# Residue replacements in a minibinder against a DUF2771 domain-containing protein

The target is a DUF2771 domain-containing protein from *Streptomyces* sp. AJS327.

Target sequence: MRTATAVGAVSLGLLALSACDKPTPVSTVTVGSDSASVEAACYDDGGTVLTLSKSKESQQELRDCLEKDGGKLTASTTDKVRVGVEPGTADSGWLLFVDGAPLEAPTKKSYRSFDAKELLERTDPTSGQSLPKKEATISVVQADGTKIEGVWNVTLKNDDA

Starting binder, the first reference: NNDEAIEFLEFFLDYLAITLEFLKGLKKSNDEKDKEVYYEIKYRLVKNLKKFIKELKEILKQQ

Predicted structure:
């Protein structure tokens, strides 16, 4: 009976398998027939991930969440961009961020449609011209006031740029 | 109705709270990208205030 010496190697393998993260709620972005369903870049089981304030630290915490990798889609400026969230995100309230800045007021709807033009173009303040962006990262931000509860990211590549 | 109007106002106050923290945080930055974001947020704020007033009036007229 020469089997007692292998126990240590098996233990290391089991530790590696148990390192998987708990799934988060999903947000889905759809352009035409293409969809990206993503887990949150930042999420703390429905609790507060960070509280946004004027402090540099809180601003950087939110920026770090908004800059994490997410889904990828391609859109033309004539497309509709459809955003769907899970019931818990809708019940809490969420708003869309575009390239790290809030687009408009929060909603408790589980579904919103946006014009891709509004997401993929910016207004030149001096000329008033719409200027295309090569891409835009949109983010679903679940929030209660300035308490940020989750962030989901999708990058839209501009097919017209 | 009044409940819809109160909820709409509460969400707009949340938008203003978030927007204000961004403006305060970005105001003194010398980074050119941060200056562009600061300007875009201010531009969006004016647009969203106009939209908010219009929509609130519609909700209140449905009472």
């Amino acid at each position: 009976m020469r089997t007692a010496t292998a126990v240590g190697a098996v233990s290391l393998g089991l530790l590696a398998l148990s390192a998987c993260d708990k799934p988060t709620p999903v947000s889905t972005v759809t352009v035409g027939s293409d969809s990206a369903s993503v887990e949150a870049a930042c999420y703390d089981d429905g609790g507060t991930v960070l509280t946004l304030s004027k402090s540099k630290e809180s601003q950087q915490e939110l920026r770090d969440c908004l800059e994490k990798d997410g889904g990828k889609l391609t859109a033309s400026t004539t497309d509709k961009v459809r955003v769907g969230v899970e019931p818990g995100t809708a019940d809490s309230g969420w708003l869309l961020f575009v390239d790290g800045a809030p687009l408009e007021a929060p909603t408790k709807k589980s579904y919103r449609s946006f014009d891709a033009k509004e997401l993929l173009e910016r207004t030149d303040p001096t000329s008033g011209q719409s200027l295309p962006k090569k891409e835009a990262t949109i983010s679903v931000v679940q929030a209660d006031g300035t308490k940020i509860e989750g962030v989901w990211n999708v990058t839209l590549k501009n097919d017209d740029a | 109705n009044n409940d819809e109007a109160i909820e709409f106002l509460e969400f707009f106050l949340d938008y203003l709270a978030i927007t204000l923290e961004f403006l305060k945080g970005l105001k003194k930055s010398n980074d050119e990208k941060d200056k562009e974001v600061y300007y875009e947020i201010k531009y969006r704020l004016v647009k969203n205030l106009k939209k908010f007033i219009k929509e609130l009036k519609e909700i209140l007229k449905q009472q």

All structures and all changes in binding described here are computed predictions, not measurements.

## F11Y and E21P

This design combines two replacements in the binder's first helix, F11Y and E21P, and is predicted to bind much worse than the reference. In the reference, F11 lies against P106, T107 and K108 of the target. E21 rests on L52 and S53, its side chain hydrogen-bonds to the backbone of K54, and its own backbone hydrogen-bonds to Q59. The model places neither new residue with confidence. Proline tends to disrupt a helix, which may contribute, but the pair cannot be separated. The starting design remains the reference.

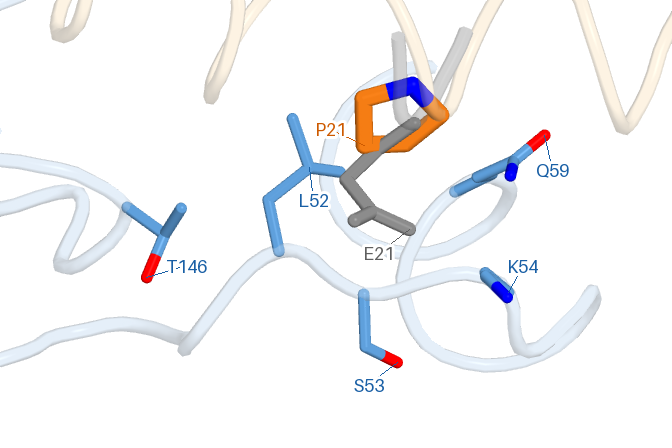
Close-up of E21P, with the old side chain in gray, the new one in orange and target residues L52, S53, K54, Q59 and T146 in blue. Only one of the repeated predictions is pictured each time, with dashes for its possible hydrogen bonds; only those that persist from model to model count as bonds in the text.

## T19W

Replacing T19, in helix 1, with tryptophan is predicted to destabilize the complex strongly. The threonine makes only slight contact with the target's P102, and the model finds no reliable position for the tryptophan. A likely reason is size: the much larger ring system may not fit where a small side chain sat. The reference is unchanged.

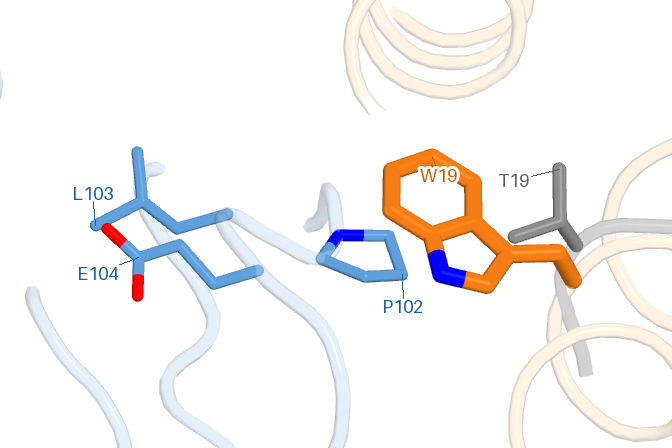
Close-up of T19W (old side chain gray, new one orange) with target residues P102, L103 and E104 in blue.

## I18V

With I18V, also in helix 1, the design is expected to be a much weaker binder. I18 packs against L95, G145 and T146 of the target, whereas the pose of V18 is uncertain. Valine is nonpolar too but slightly smaller, so it may fill this site less well. That alone hardly accounts for so large a predicted loss. The reference stays in place.

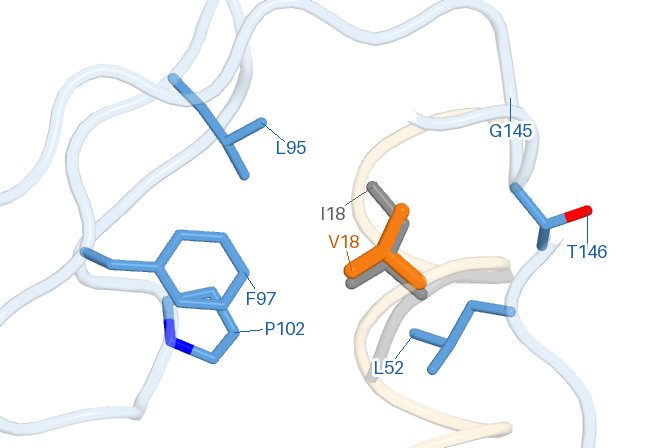
Close-up of I18V (old side chain gray, new one orange) with target residues L52, L95, F97, P102, G145 and T146 in blue.

## A17N and K24W

Predicted binding is reduced when A17N and K24W are made together in helix 1. A17 only grazes the target's T146, while N17 packs against it more fully. W24 keeps the contact that K24 had with the target's K54, and the binder's E21 now packs on K54 as well. Contacts are kept or gained, so they do not explain the loss, and neither replacement can be singled out. The reference does not change.

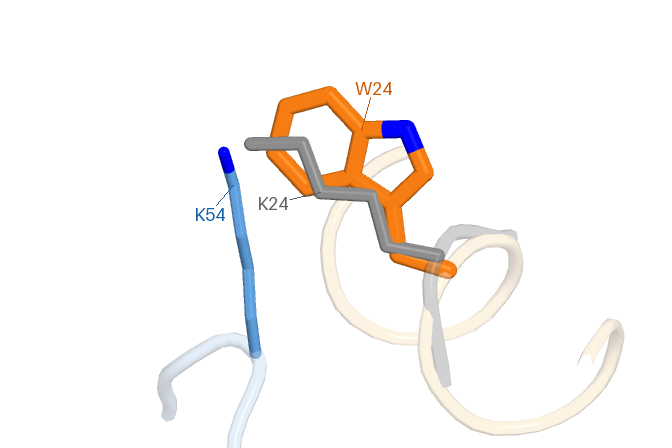
Close-up of K24W (old side chain gray, new one orange) with target residue K54 in blue.

## E21S

E21S is predicted to weaken binding. The serine still touches L52, and the backbone at position 21 keeps its hydrogen bond to Q59. The packing on S53 and the side-chain hydrogen bond to the backbone of K54 are gone. Nearby, the binder's I18 gains contacts with L52 and P102 but gives up G145. Serine is shorter than glutamate, which probably explains the lost reach to K54. The starting design is still the reference.

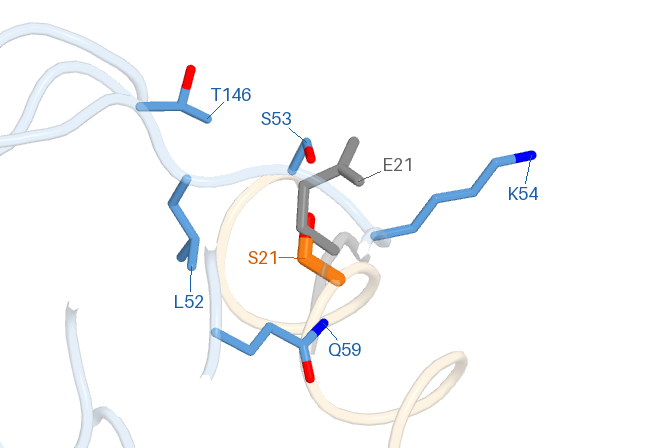
Close-up of E21S (old side chain gray, new one orange) with target residues L52, S53, K54, Q59 and T146 in blue.

## E21H

Histidine at position 21 is expected to make a weaker binder than the reference. H21 retains the packing on L52 and S53 as well as the backbone hydrogen bond to Q59, but the side-chain hydrogen bond to the backbone of K54 disappears. I18 again loses G145 and gains L52. Histidine is polar, yet it appears not to replace what glutamate does beside K54. The reference is kept.

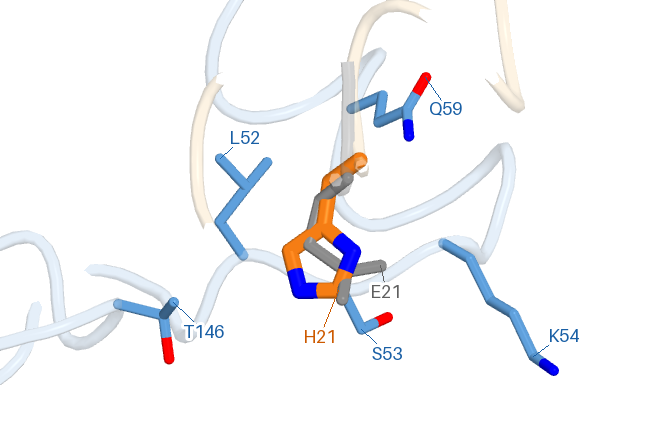
Close-up of E21H (old side chain gray, new one orange) with target residues L52, S53, K54, Q59 and T146 in blue.

## E21M

E21M is predicted to destabilize the complex. M21 packs on L52, S53 and additionally T146, and the backbone hydrogen bond to Q59 survives. The link to the backbone of K54 does not, the binder's K24 now sits near the like-charged K54, and I18 loses G145. Methionine's side chain is nonpolar and has no charge to offer near K54, so the added packing may not compensate. The reference stands.

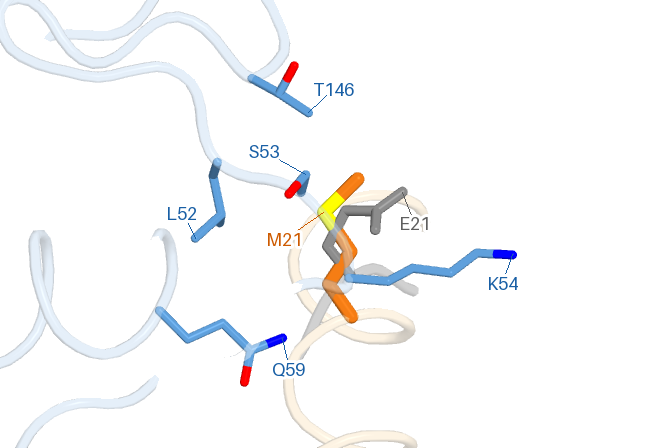
Close-up of E21M (old side chain gray, new one orange) with target residues L52, S53, K54, Q59 and T146 in blue.

## N2Y

Predicted binding is improved by N2Y, near the start of helix 1. Neither the asparagine nor the tyrosine makes a steady contact with the target, so the interface gives no explanation for the gain. The design carrying Y2 becomes the reference.

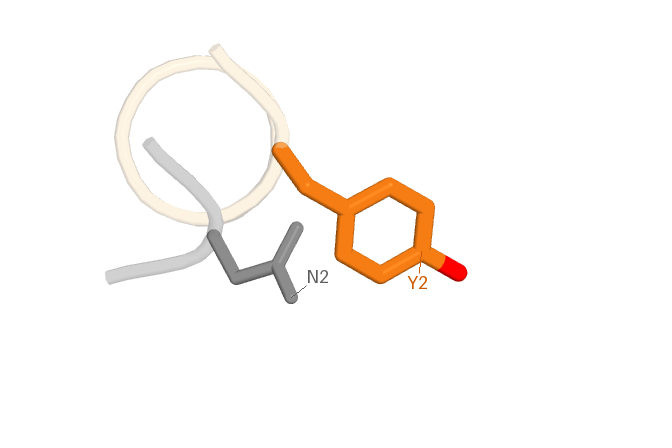
Close-up of N2Y (old side chain gray, new one orange), where no target residue is close enough to be drawn.

## G25N

At position 25, toward the end of helix 1, G25N is predicted to bind much worse than the new reference. The glycine lightly touches K54 and Q59; the asparagine packs on Q59. I18 gains L52, but the binder's D34 loses its salt bridge with the target's R63. The bulkier side chain may disturb this neighborhood, at the cost of that charge pairing. The reference remains the N2Y design.

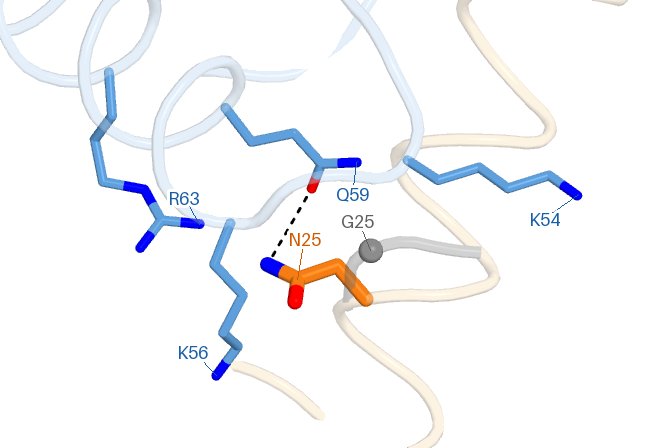
Close-up of G25N (old side chain gray, new one orange) with target residues K54, K56, Q59 and R63 in blue.

## K24E

K24E is predicted to weaken binding severely. K24 packs against the target's K54, and the model is unsure where E24 goes. On charge alone, glutamate should suit a lysine better than another lysine does, so the contacts leave this result unexplained. The reference is not replaced.

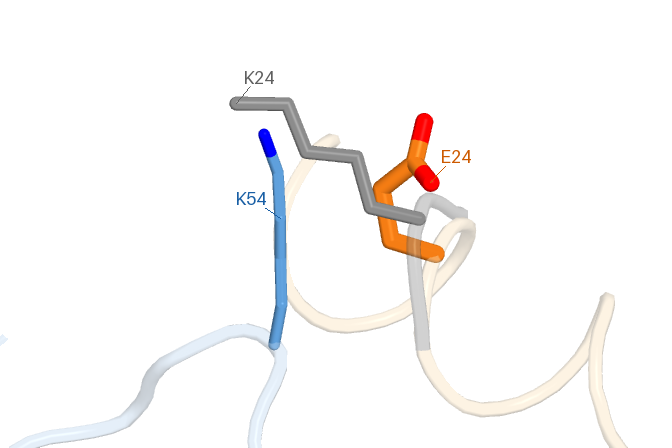
Close-up of K24E (old side chain gray, new one orange) with target residue K54 in blue.

## Y15T and D31L

This design pairs Y15T in helix 1 with D31L in the loop between the helices, and it is expected to be a far weaker binder. Y15 packs on P102, E104 and A105, while D31 has no steady contact in the reference. Neither replacement is placed confidently. Threonine is much smaller than tyrosine and lacks its ring, which could leave the P102 to A105 surface poorly covered, though the share due to D31L is unknown. The reference holds.

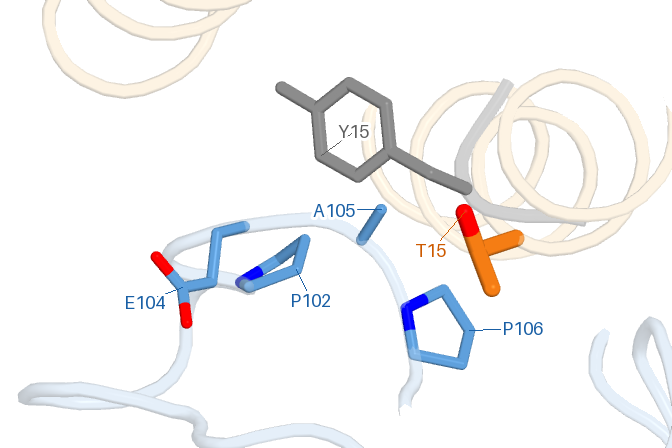
Close-up of Y15T (old side chain gray, new one orange), the variant laid onto the earlier design's pose, with target residues P102, E104, A105 and P106 in blue.

## I18S

Serine at position 18 is predicted to destabilize the complex markedly. I18 contacts L95, G145 and T146, and no dependable pose is found for S18. Serine is smaller and polar, a probable mismatch for a site that includes the nonpolar L95. The reference carries on as before.

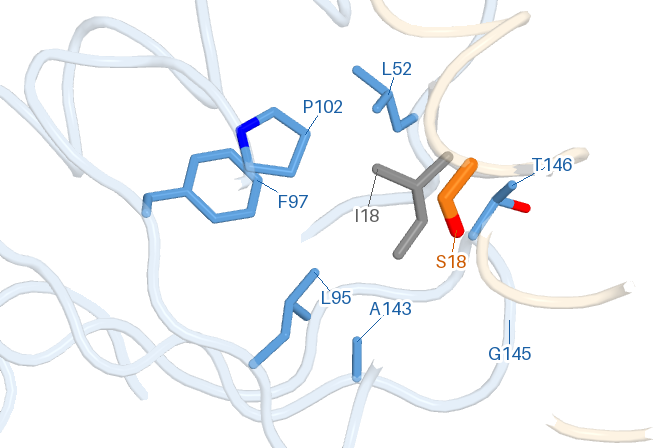
Close-up of I18S (old side chain gray, new one orange), the variant laid onto the earlier design's pose, with target residues L52, L95, F97, P102, A143, G145 and T146 in blue.

## E21N and F22H

Two neighbors in helix 1 change here, E21N and F22H, and the design is predicted to bind much worse. E21 has the contacts described above, and F22 packs on L52, L62, F97 and P102. Both new residues lack a confident position. Histidine is more polar than phenylalanine and may suit this largely nonpolar site poorly, but the two effects cannot be told apart. The reference stays the same.

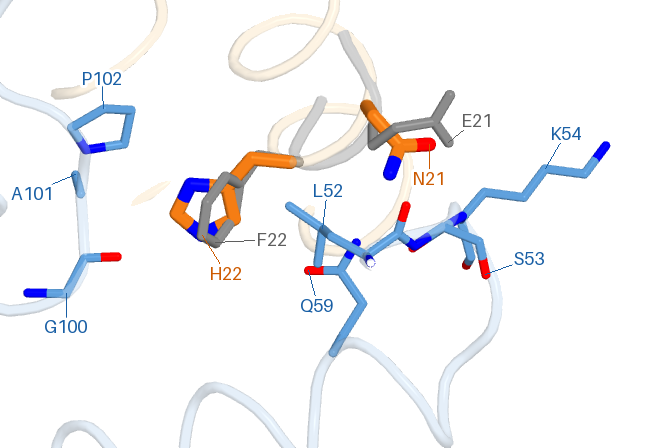
Close-up of F22H and E21N (old side chains gray, new ones orange), the variant laid onto the earlier design's pose, with target residues L52, S53, K54, Q59, G100, A101 and P102 in blue.

## D14L and Y43S

Joining D14L in helix 1 with Y43S in helix 2 is predicted to weaken binding greatly. In the reference, D14 packs on P106 and Y43 on T123; neither replacement settles into a reliable pose. Serine is much smaller than tyrosine, so contact with T123 may be lost, but the part played by each replacement is unresolved. The reference is retained.

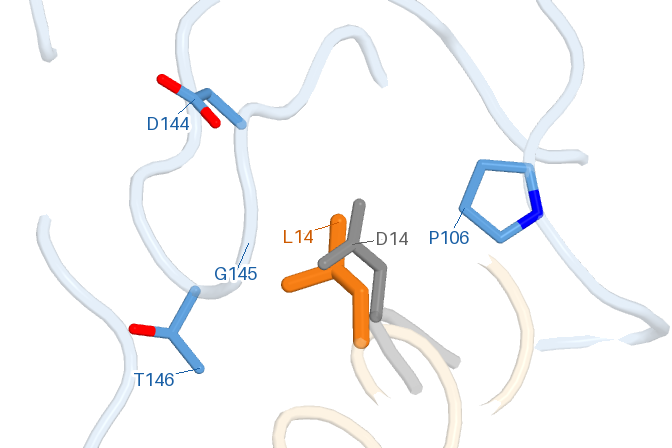
Close-up of D14L (old side chain gray, new one orange), the variant laid onto the earlier design's pose, with target residues P106, D144, G145 and T146 in blue.

## L26N and K47R

Predicted binding is reduced for L26N in helix 1 combined with K47R in helix 2. N26 keeps the faint contact that L26 had with Q59 and R63. R47 forms a salt bridge with the target's E118, where K47 only brushed it. The modelled contacts therefore improve while the prediction worsens, and they do not show why. The N2Y design is still the reference.

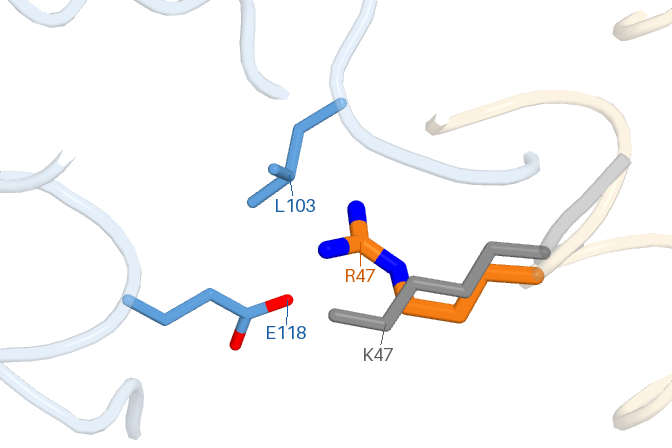
Close-up of K47R (old side chain gray, new one orange) with target residues L103 and E118 in blue.

## Y15F and Y39E

With Y15F in helix 1 and Y39E in helix 2, the design is expected to be a stronger binder. F15 packs on P102, E104 and A105 just as Y15 did, which suggests that the ring matters more there than the hydroxyl. Y39 touched P125 only lightly, and E39 has no steady contact. The binder's N48 now also packs on E104. Which replacement brings the gain is unknown; both enter the reference.

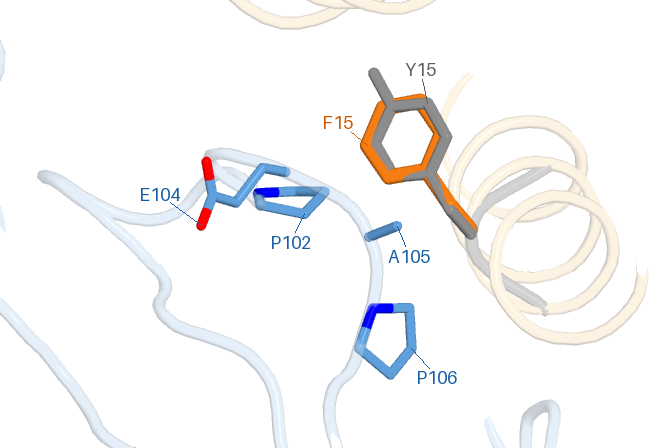
Close-up of Y15F (old side chain gray, new one orange) with target residues P102, E104, A105 and P106 in blue.

## F22M

F22M is predicted to strengthen binding by a large margin. M22 packs on the same four residues as F22: L52, L62, F97 and P102. Around it, E40 gains A101 and I41 gains P102, while R44 gives up contacts with V98 and A101, including hydrogen bonds to their backbones, and gains a salt bridge with E118. Methionine is nonpolar like phenylalanine but more flexible, and may adapt better to this site. This design becomes the reference.

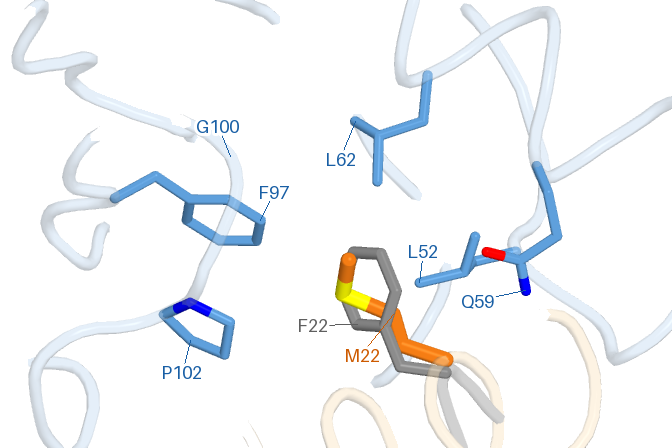
Close-up of F22M (old side chain gray, new one orange) with target residues L52, Q59, L62, F97, G100 and P102 in blue.

## G25D

Aspartate at position 25 is predicted to bind far worse than the reference. D25 packs on Q59 and forms a salt bridge with R63, and I18 gains L52. However, D31 and D34 both lose their salt bridges with R63, and K33 no longer packs on it. The new acid probably competes with those already serving R63. The F22M design remains the reference.

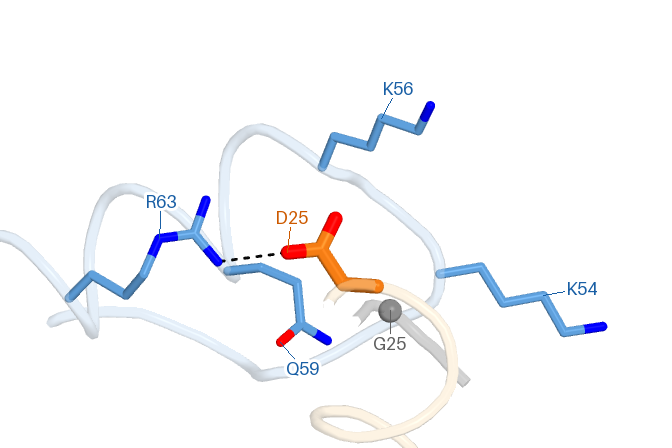
Close-up of G25D (old side chain gray, new one orange) with target residues K54, K56, Q59 and R63 in blue.

## The final design

The overall best is the design carrying N2Y, Y15F, F22M and Y39E, which is predicted to bind far better than the starting binder.

Final binder sequence: NYDEAIEFLEFFLDFLAITLEMLKGLKKSNDEKDKEVYEEIKYRLVKNLKKFIKELKEILKQQ

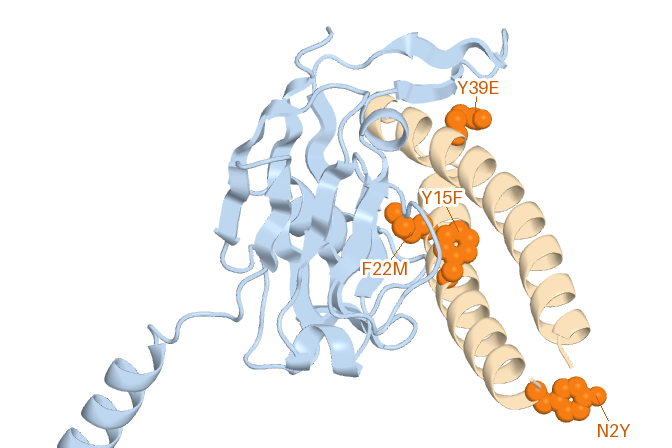
The whole final complex, with the target in pale blue, the binder in pale orange and the side chains that differ from the start as orange spheres.

## What this target wants from a binder

The predictions favor a nonpolar stripe along helix 1. Position 22 faces L52, L62, F97 and P102 and does best with methionine, ahead of phenylalanine; histidine was tested there only alongside another replacement, in a design predicted to be much weaker. Position 18 favors isoleucine against L95 and T146, since both valine and serine are predicted to cost much. Position 15 seems to want an aromatic ring over P102, E104 and A105, though every test there came in a pair.

Glutamate is favored at position 21, where it reaches the backbone of K54. Serine, histidine and methionine each lose that hydrogen bond and are predicted to bind worse. Position 25 is best left as glycine, because asparagine and aspartate are both predicted to bind far worse and both disturb the pairing of binder acids with R63. Tryptophan at position 19 and glutamate at position 24 are also best avoided.

Helix 2 supplies mostly polar and charged partners: R44 and K47 for E118, K51 for E104, and N48 for the backbone of L103. These fit the target's charges, but few replacements were tested there, and K47R came with L26N in a design predicted to be weaker. An added contact is no guarantee of a gain, and N2Y shows that a predicted improvement can arise without any steady contact at all.